Substitutions on a Minibinder for a Bacterial Pyrophosphokinase

The surface covered by this binder is mostly helical, with loops at its edges. Greasy and aromatic side chains lie beside several lysines, and an acidic residue and an arginine are close by. The target is 2-amino-4-hydroxy-6-hydroxymethyldihydropteridine pyrophosphokinase from Thermodesulfobacterium, an enzyme of folate biosynthesis. The binder is a minibinder of 86 residues. All structures and binding outcomes described here are computed, not measured.

Target sequence: MGSNLGNRKENLKKGLFFLQQTGLKVKALSNVYETSPWGFKTPNSFYNLIALVETSLSPWALLFEIKKIEASMGKIPKLLKGDYQDRLIDIDLIFYEDLVLDTKVLTLPHPLAHLRDFVLVPALEVIPDWVHPILKKTTQNLFEEKTRLFLSKKLKKIGPLL

Starting binder sequence: MSLFEQLRLLFAKSDDFTVYIKEDYIFVVVDGDGYFLYRDGEVYRVSPEATEPTKGTYAEVIEKLYEKYKDNPELFEILLDSKKLQ

Structure prediction before any mutation:
């Protein structure tokens, strides 16, 4: 989950609350991290977290509920002021067990998850030993590999959401 | 103006829509179903009981919008303009 508009921490709390109303159970929750947009044109930094959840919903039914929550929370239509993509809430499916999907509406695992510190860092707190079904590496291995091969963006740990 | 851009402007004019707008797609809920409207013209339908998405068209979504909002004249003007592009 991410937010870069308004009260970012409260938006994450609302997003989590609405997710739980779909009947899903939160198994683990990472700390909140801030990604600074240094040298970027957006005026707002992102708050991000990773949640590990349990659900009886299929990946498609879960996608529908996620998009409905995003739509309900992000009712400010943005005629673009330049190229900014400000969001009250942004909820992404990163993985669904070991399922591999490659469709236009849903790609699992998320194709950029292993390249994003704002995904890998909080994911280490909740699923360090999860094995990526395509890359065949744990979350820990993916983080270590990324750190060796690429410049890491600094993340600021904000603390627990709740 | 493309159908994607015309629908984006339509959804910006009213809070009556359950809609989420991104660079490459719009997600909108109509009659309990979700529609992904892509900038390249592809449309996919998902539902609360979804097993898999089904393929749709912009025309189907525009038809559903006409049926639901036919008594709203400002929405009607935008939908008429989208018909000109067909």
């Amino acid at each position: 989950m991410g937010s870069n508009l308004g009260n970012r921490k409260e938006n994450l709390k609302k997003g989590l609350f609405f997710l739980q109303q779909t009947g899903l159970k939160v198994k683990a929750l990472s700390n909140v991290y801030e990604t600074s947009p240094w040298g970027f044109k957006t005026p707002n930094s992102f708050y991000n977290l990773i949640a590990l959840v349990e659900t009886s919903l299929s990946p498609w039914a879960l996608l529908f509920e996620i998009k409905k929550i995003e739509a309900s929370m992000g009712k400010i239509p943005k005629l673009l002021k330049g190229d900014y993509q400000d969001r009250l809430i942004d909820i992404d499916l990163i993985f669904y067990e070991d399922l591999v999907l490659d469709t236009k509406v849903l790609t699992l695992p998320h194709p950029l998850a292993h390249l994003r510190d704002f995904v890998l860092v909080p994911a280490l707190e909740v699923i360090p030993d999860w094995v990526h079904p395509i890359l065949k590496k744990t979350t820990q291995n993916l983080f270590e590999e990324k750190t060796r091969l690429f410049l890491s963006k600094k993340l600021k740990k904000i603390g627990p959401l709740l | 103006m493309s159908l994607f851009e015309q629908l984006r402007l339509l959804f910006a004019k009213s809070d009556d829509f359950t809609v989420y707008i991104k660079e490459d797609y719009i997600f909108v809920v109509v009659d309990g179903d979700g529609y992904f409207l892509y900038r390249d013209g592809e449309v996919y339908r998902v539902s609360p009981e979804a097993t898999e998405p089904t393929k749709g068209t912009y025309a189907e979504v525009i038809e559903k919008l006409y049926e639901k909002y036919k008594d709203n004249p400002e929405l009607f003007e935008i939908l008429l303009d989208s018909k000109k592009l067909q």

In the starting design, the binder's strands cross the target's helical residues. Phe27 and Phe36 pack around the target's Phe64 and Lys67, while Tyr38, Asp40, Glu42 and Tyr44 gather at its Lys104 and Val105. Tyr20 lies near the target's Glu70, Arg87 and Ile89, and the loop from Pro48 to Pro53 runs along Phe64 and Trp60. This design is the first incumbent, and each candidate is compared with the incumbent of the moment.

The first candidate carries F27P + Y38F. It is predicted to bind far worse, so the incumbent stays. In the incumbent, Phe27 on the second strand packs on the target's Phe64 and Lys67. Tyr38 on the third strand packs on Lys104 and Val105, and its side chain hydrogen-bonds to the backbone of Lys104. The candidate's model is too uncertain for new contacts to be read. Proline fits poorly in a strand, which may contribute, but the pair is not separated.

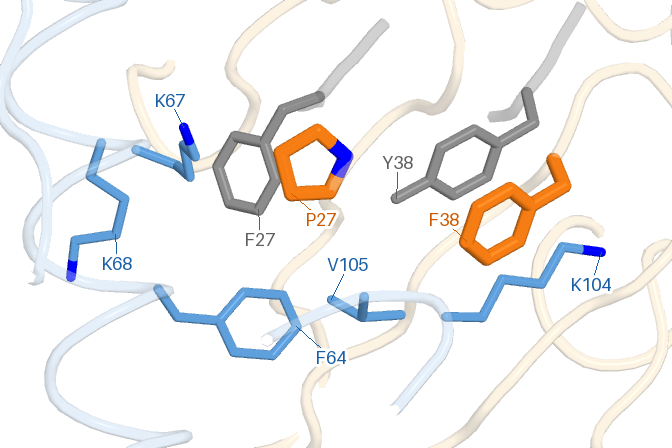
F27P and Y38F, with the old side chains in gray, the new ones in orange and the target's Phe64, Lys67, Lys68, Lys104 and Val105 in blue. Throughout, dashed lines are the polar contacts of just the one model drawn; the text counts only contacts that most of the models share.

The next candidate carries Y38D + E52D. Predicted affinity is far lower, and the incumbent is kept. Tyr38 makes the contacts already described, and Glu52, in a loop, only grazes the target's Trp60. Again the model does not settle on a reliable arrangement. Aspartate has no aromatic ring to lay against Val105, a plausible reason for the loss, though E52D cannot be excluded.

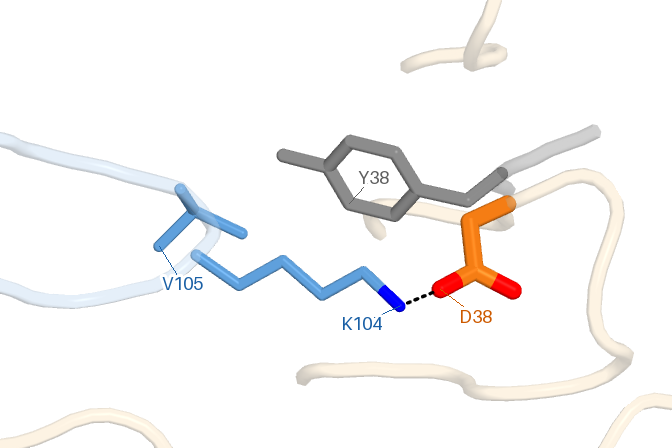
Y38D beside the target's Lys104 and Val105.

Next comes Y25W + T51I. This candidate is expected to bind about as well as the incumbent, which stays. Tyr25, on the second strand, hydrogen-bonds to the target's Lys67; Trp25 packs on that lysine instead. At position 51, in a loop, the hydrogen bond to Trp60 comes from the binder's backbone, and it survives the change to isoleucine. Tyr20 also gains a hydrogen bond to Asp90. One kind of contact with Lys67 has probably replaced another at little net cost.

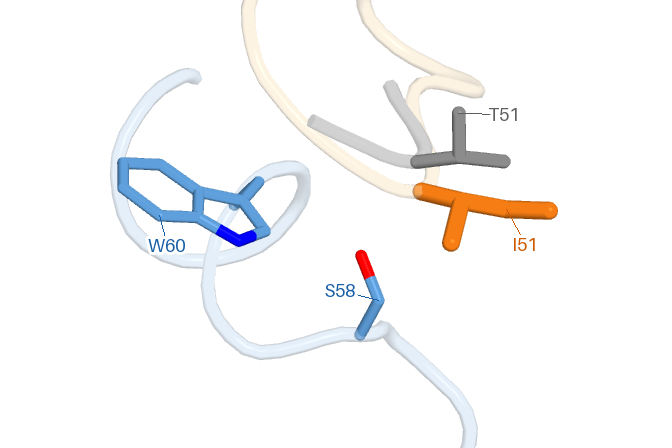
T51I beside the target's Ser58 and Trp60.

The candidate with F27D + Y44Q follows. It is predicted to bind far worse and is set aside. Phe27 packs on the target's Phe64 and Lys67, and Tyr44, on the fourth strand, packs on Lys104 and Val105. Neither replacement has a dependable modelled position. Both substitutions trade an aromatic ring for a polar side chain, which probably suits these greasy contacts badly, but their shares of the loss are unknown.

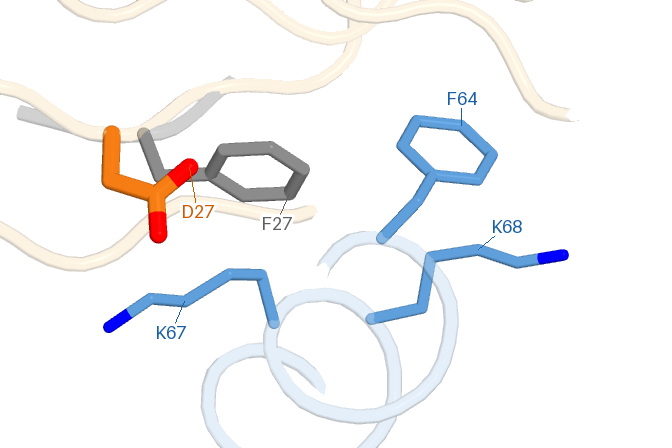
F27D beside the target's Phe64, Lys67 and Lys68.

Another candidate combines G34K + E42F. It is expected to be a far weaker binder, and the incumbent remains. Gly34, on the third strand, lies at the margin of the target's Phe64. Glu42, on the fourth, packs on Lys104 and forms a salt bridge with it. The new complex is not modelled with confidence. Phenylalanine cannot supply the negative charge that pairs with Lys104, while G34K adds a long charged chain where there was none; either could matter.

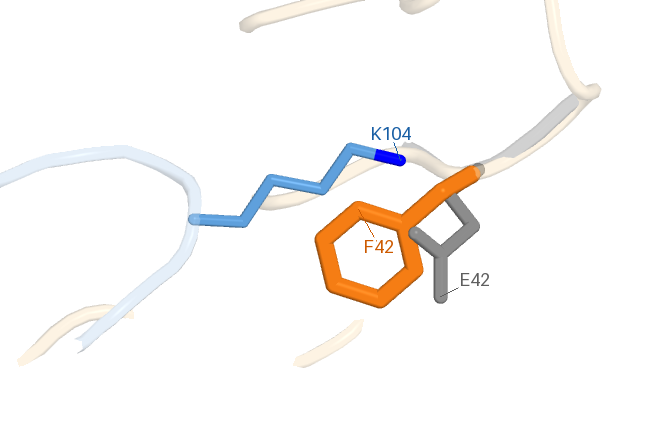
E42F, laid onto the earlier design's pose, beside the target's Lys104.

K22W + G34L are tried together next. Predicted affinity is far lower, so neither is kept. Lys22, in a loop, sits loosely near the target's Arg87 and Asp90, and Trp22 has only a slight contact with Arg87. Leu34 does pack on Phe64 and Lys67, but nearby contacts disappear: Tyr25 loses its hydrogen bond to Lys67, Phe27 its packing on Phe64, and Phe36 its packing on Leu63. The bulk of leucine may disturb these neighbors.

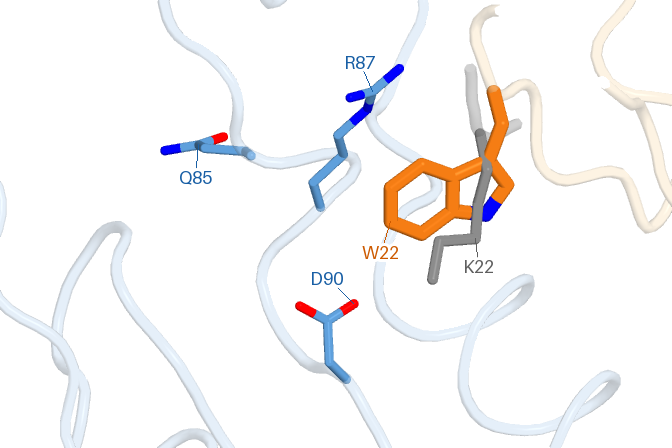
K22W beside the target's Gln85, Arg87 and Asp90.

The candidate carrying L9I + V46S is predicted to bind about equally well, and the incumbent stays. Residue 9, in the first helix, has no lasting contact with the target before or after. Val46, on the fourth strand, packs on the target's Phe64, and so does Ser46. Thr18 gains packing on Ala71, while the backbone of Thr51 loses its hydrogen bond to Trp60. The retained contact with Phe64 may explain the small effect.

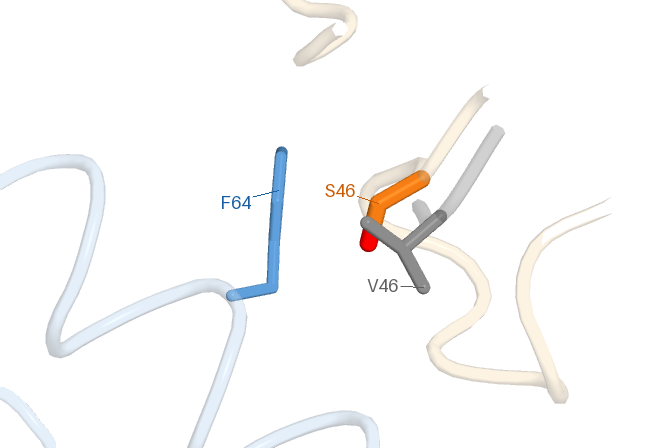
V46S beside the target's Phe64.

K22E + E52M make up the next candidate. It shows no clear predicted change, and the incumbent is retained. Glu22 forms a salt bridge with the target's Arg87, as opposite charges allow, while Met52 touches Trp60 as lightly as Glu52 did. Val46 gains packing on Trp60, but the side chain of Tyr20 loses its hydrogen bond to the backbone of Ile89. The gains and the loss may roughly cancel.

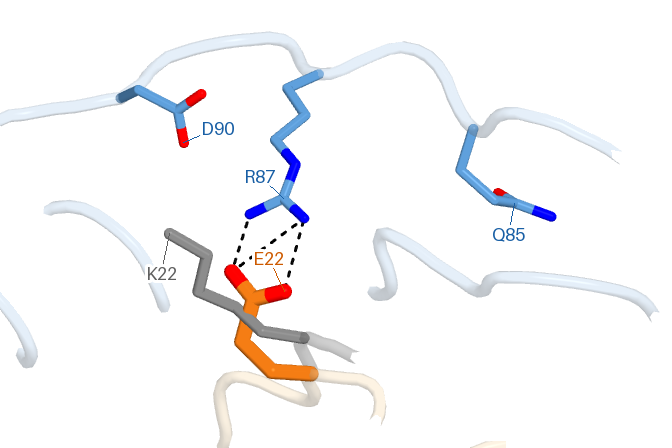
K22E beside the target's Gln85, Arg87 and Asp90.

Then come S47N + P48S, both in the loop after the fourth strand. This candidate is predicted to bind better and becomes the incumbent, so both substitutions are carried forward. Ser48 packs on the target's Phe64 as Pro48 did, and Asn47 makes slight contacts with Trp60, Ala61 and Phe64. Elsewhere, Val29 gains packing on Lys68, Tyr20 exchanges its hydrogen bond to the backbone of Ile89 for one to Asp90, and the backbone of Thr51 loses its bond to Trp60. These mixed changes do not clearly explain the gain.

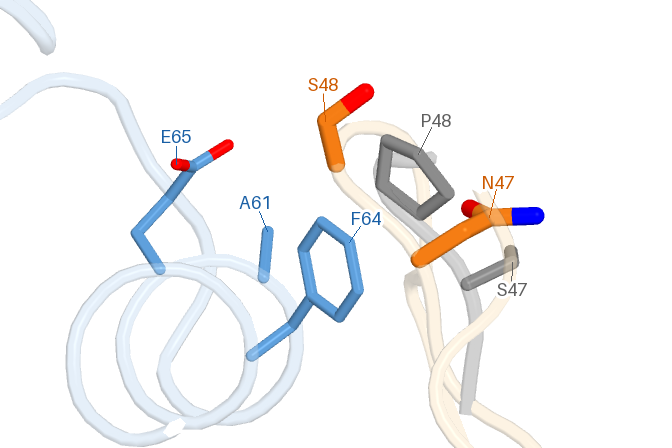
S47N and P48S beside the target's Ala61, Phe64 and Glu65.

On that background, F17Y + Y20R are introduced. The candidate is expected to be a stronger binder, and it becomes the incumbent with both substitutions retained. Phe17, in a loop, has no steady contact; Tyr17 hydrogen-bonds to the target's Lys75, but through its backbone. Tyr20 packs on Glu70, Ala71 and Arg87 and hydrogen-bonds to Asp90. Arg20 keeps only the packing on Ala71, forms a salt bridge with Asp90 and hydrogen-bonds to the backbone of Ile89. Lys22 also forms a salt bridge with Asp90. Positive charge facing this aspartate is a likely source of the gain.

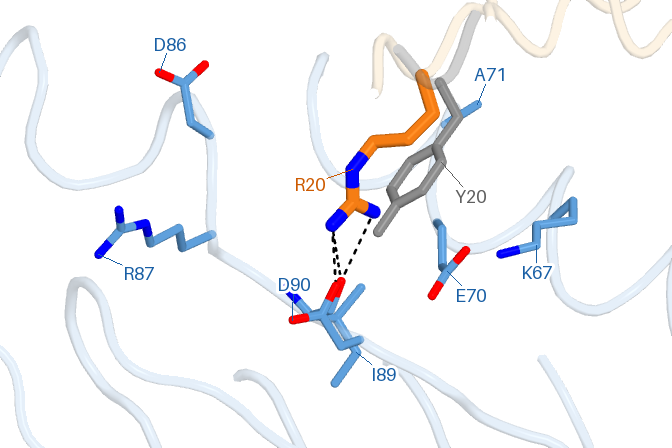
Y20R beside the target's Lys67, Glu70, Ala71, Asp86, Arg87, Ile89 and Asp90.

The next candidate carries Y44F + G56V. It is predicted to bind far worse, leaving the incumbent in place. Tyr44 packs on the target's Val105, and Phe44 packs on both Val105 and Lys104. Residue 56, in a loop, has no steady contact in either design. Tyr17 even gains packing and a backbone hydrogen bond at Ser72, and Arg20 gains packing on Glu70. The contacts do not explain the loss.

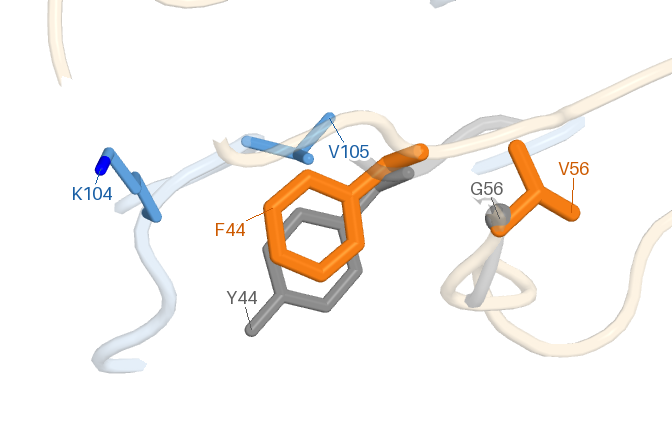
Y44F and G56V beside the target's Lys104 and Val105.

D33N + Y44F are then combined. Predicted affinity is lower, and the incumbent stays. Residue 33, on the third strand, lies at the fringe of the target's Phe64 with either side chain. Phe44 again packs on Lys104 as well as Val105, and Arg20 again gains packing on Glu70. Here too the visible contacts offer no reason for the result.

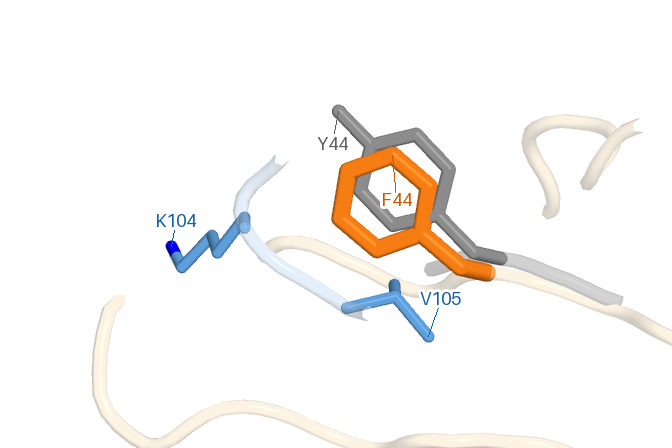
Y44F beside the target's Lys104 and Val105.

Y38Q + E52Q form another candidate. It is predicted to bind worse and is not adopted. Gln38 loses the hydrogen bond to the backbone of Lys104 and keeps only faint contact with Lys104 and Val105. Residue 52 still grazes Trp60. Arg20 gains a salt bridge with Glu70 and Tyr44 gains packing on Lys104, but Lys22 loses its salt bridge with Asp90. The missing aromatic ring at position 38 is a probable cause.

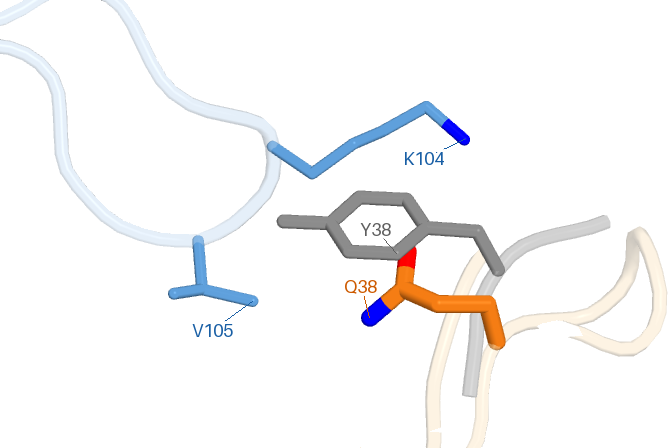
Y38Q beside the target's Lys104 and Val105.

The following candidate has K22E + T54I. It is expected to bind about as well as the incumbent, which is kept. Lys22 pairs with the target's Asp90; Glu22 pairs with Arg87 instead, but places its negative charge near Asp90. Residue 54, in a loop, has no steady contact before or after, and Arg20 gains packing on Glu70. The new attraction and the new repulsion may largely offset each other.

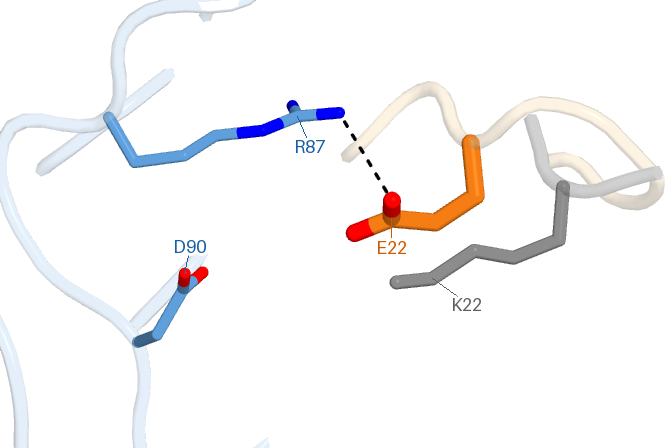
K22E beside the target's Arg87 and Asp90.

Y38F + E52K are tested together. Predicted affinity is essentially unchanged, and the incumbent remains. Phe38 loses the hydrogen bond to the backbone of Lys104 but still packs on Lys104 and Val105. Lys52 touches Trp60 only lightly, as Glu52 did, and Tyr44 gains packing on Lys104. The preserved aromatic packing probably accounts for much of the tolerance.

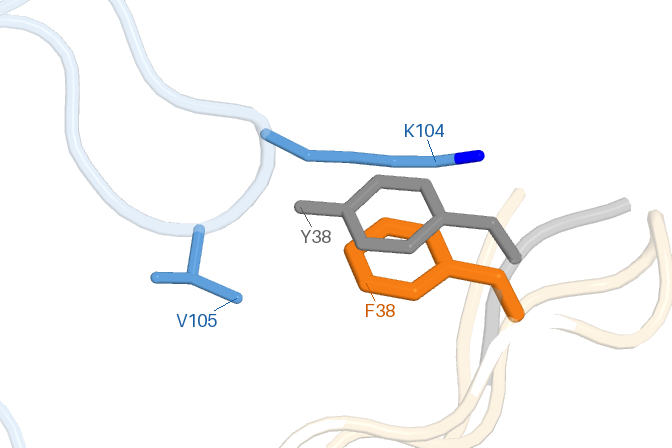
Y38F beside the target's Lys104 and Val105.

Next are E42Q + N47L. This candidate is expected to be a far weaker binder, so the incumbent stands. Gln42 packs on the target's Lys104 but, being neutral, cannot keep the salt bridge. Leu47 retains a faint touch on Phe64 and loses those on Trp60 and Ala61. Ser48 no longer packs on Phe64, and Ala50 shifts its packing from Trp60 to Ala61. Tyr44 gains Lys104 and Glu52 gains Trp60. The lost charge pair may matter, but the two substitutions are not separated.

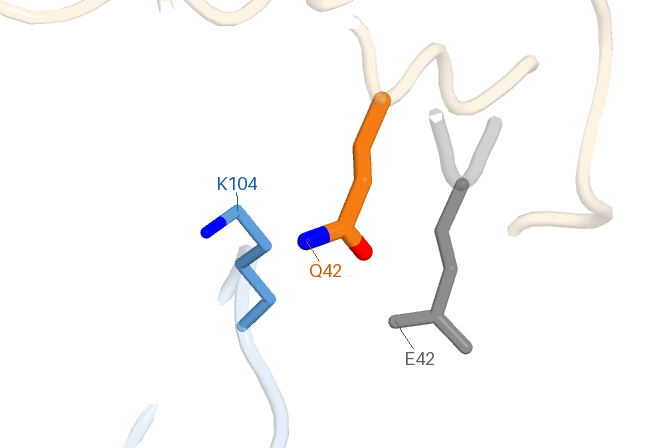
E42Q beside the target's Lys104.

A50L + E52D come next. The candidate is predicted to bind worse, and the incumbent is unchanged. The backbone of Ala50 hydrogen-bonds to the target's Ser58, and its side chain packs on Trp60; Leu50 barely reaches either. Asp52 gains a hydrogen bond to Trp60, and Arg20 gains packing on Glu70. Leucine's extra bulk may push this loop out of place.

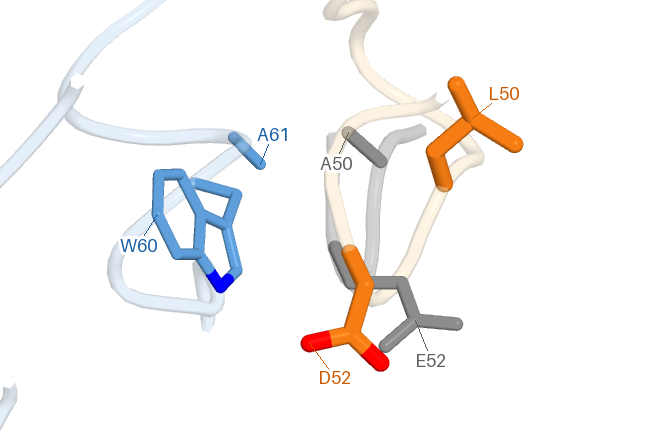
A50L and E52D beside the target's Trp60 and Ala61.

G32M + V46A are also tried. Predicted affinity is lower, and the incumbent is kept. Met32, in a loop, adds nothing beyond glycine's slight contact with the target's Phe64, and Ala46 makes only a light touch where Val46 packs. Val29 loses Lys68 and Ala50 loses Trp60, while Phe27 gains Lys68, Tyr44 gains Lys104 and Glu52 gains Trp60. Alanine's smaller side chain may leave Phe64 less well covered.

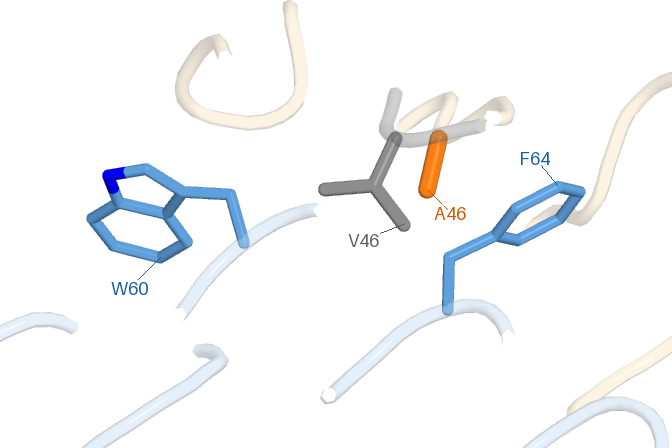
V46A beside the target's Trp60 and Phe64.

The overall best is therefore the incumbent carrying S47N + P48S + F17Y + Y20R, predicted to bind far better than the starting design.

Final binder sequence: MSLFEQLRLLFAKSDDYTVRIKEDYIFVVVDGDGYFLYRDGEVYRVNSEATEPTKGTYAEVIEKLYEKYKDNPELFEILLDSKKLQ

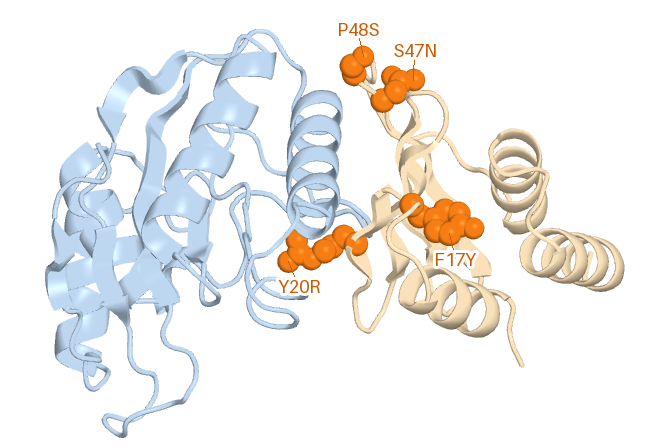
The whole final complex, with the target in pale blue, the binder in pale orange and the side chains that differ from the start as orange spheres.

The predictions favor a binder that matches both the greasy and the charged parts of this surface. Against the target's Lys104 and Val105, position 38 wants an aromatic ring: phenylalanine is tolerated in one pairing, while glutamine and aspartate accompany losses. Tyrosine is the safest choice at 44, although the contacts do not show why phenylalanine does poorly. Glutamate at 42 supplies a negative charge for Lys104, and both candidates that remove it fall far behind.

Around Phe64, the predictions favor phenylalanine at 27 and glycine at 34, though every test there is paired. Position 46 accepts serine in one pairing, while alanine accompanies a loss. Small alanine at 50 suits the loop by Trp60. Near Asp90, arginine at 20 is favored, while position 22 tolerates lysine or glutamate. Asparagine at 47 and serine at 48 are worth keeping as a pair. What to avoid is proline or acid at 27, loss of the ring at 38, loss of the charge at 42, and added bulk at 34 or 50. Because the substitutions came in pairs, each of these lessons remains provisional.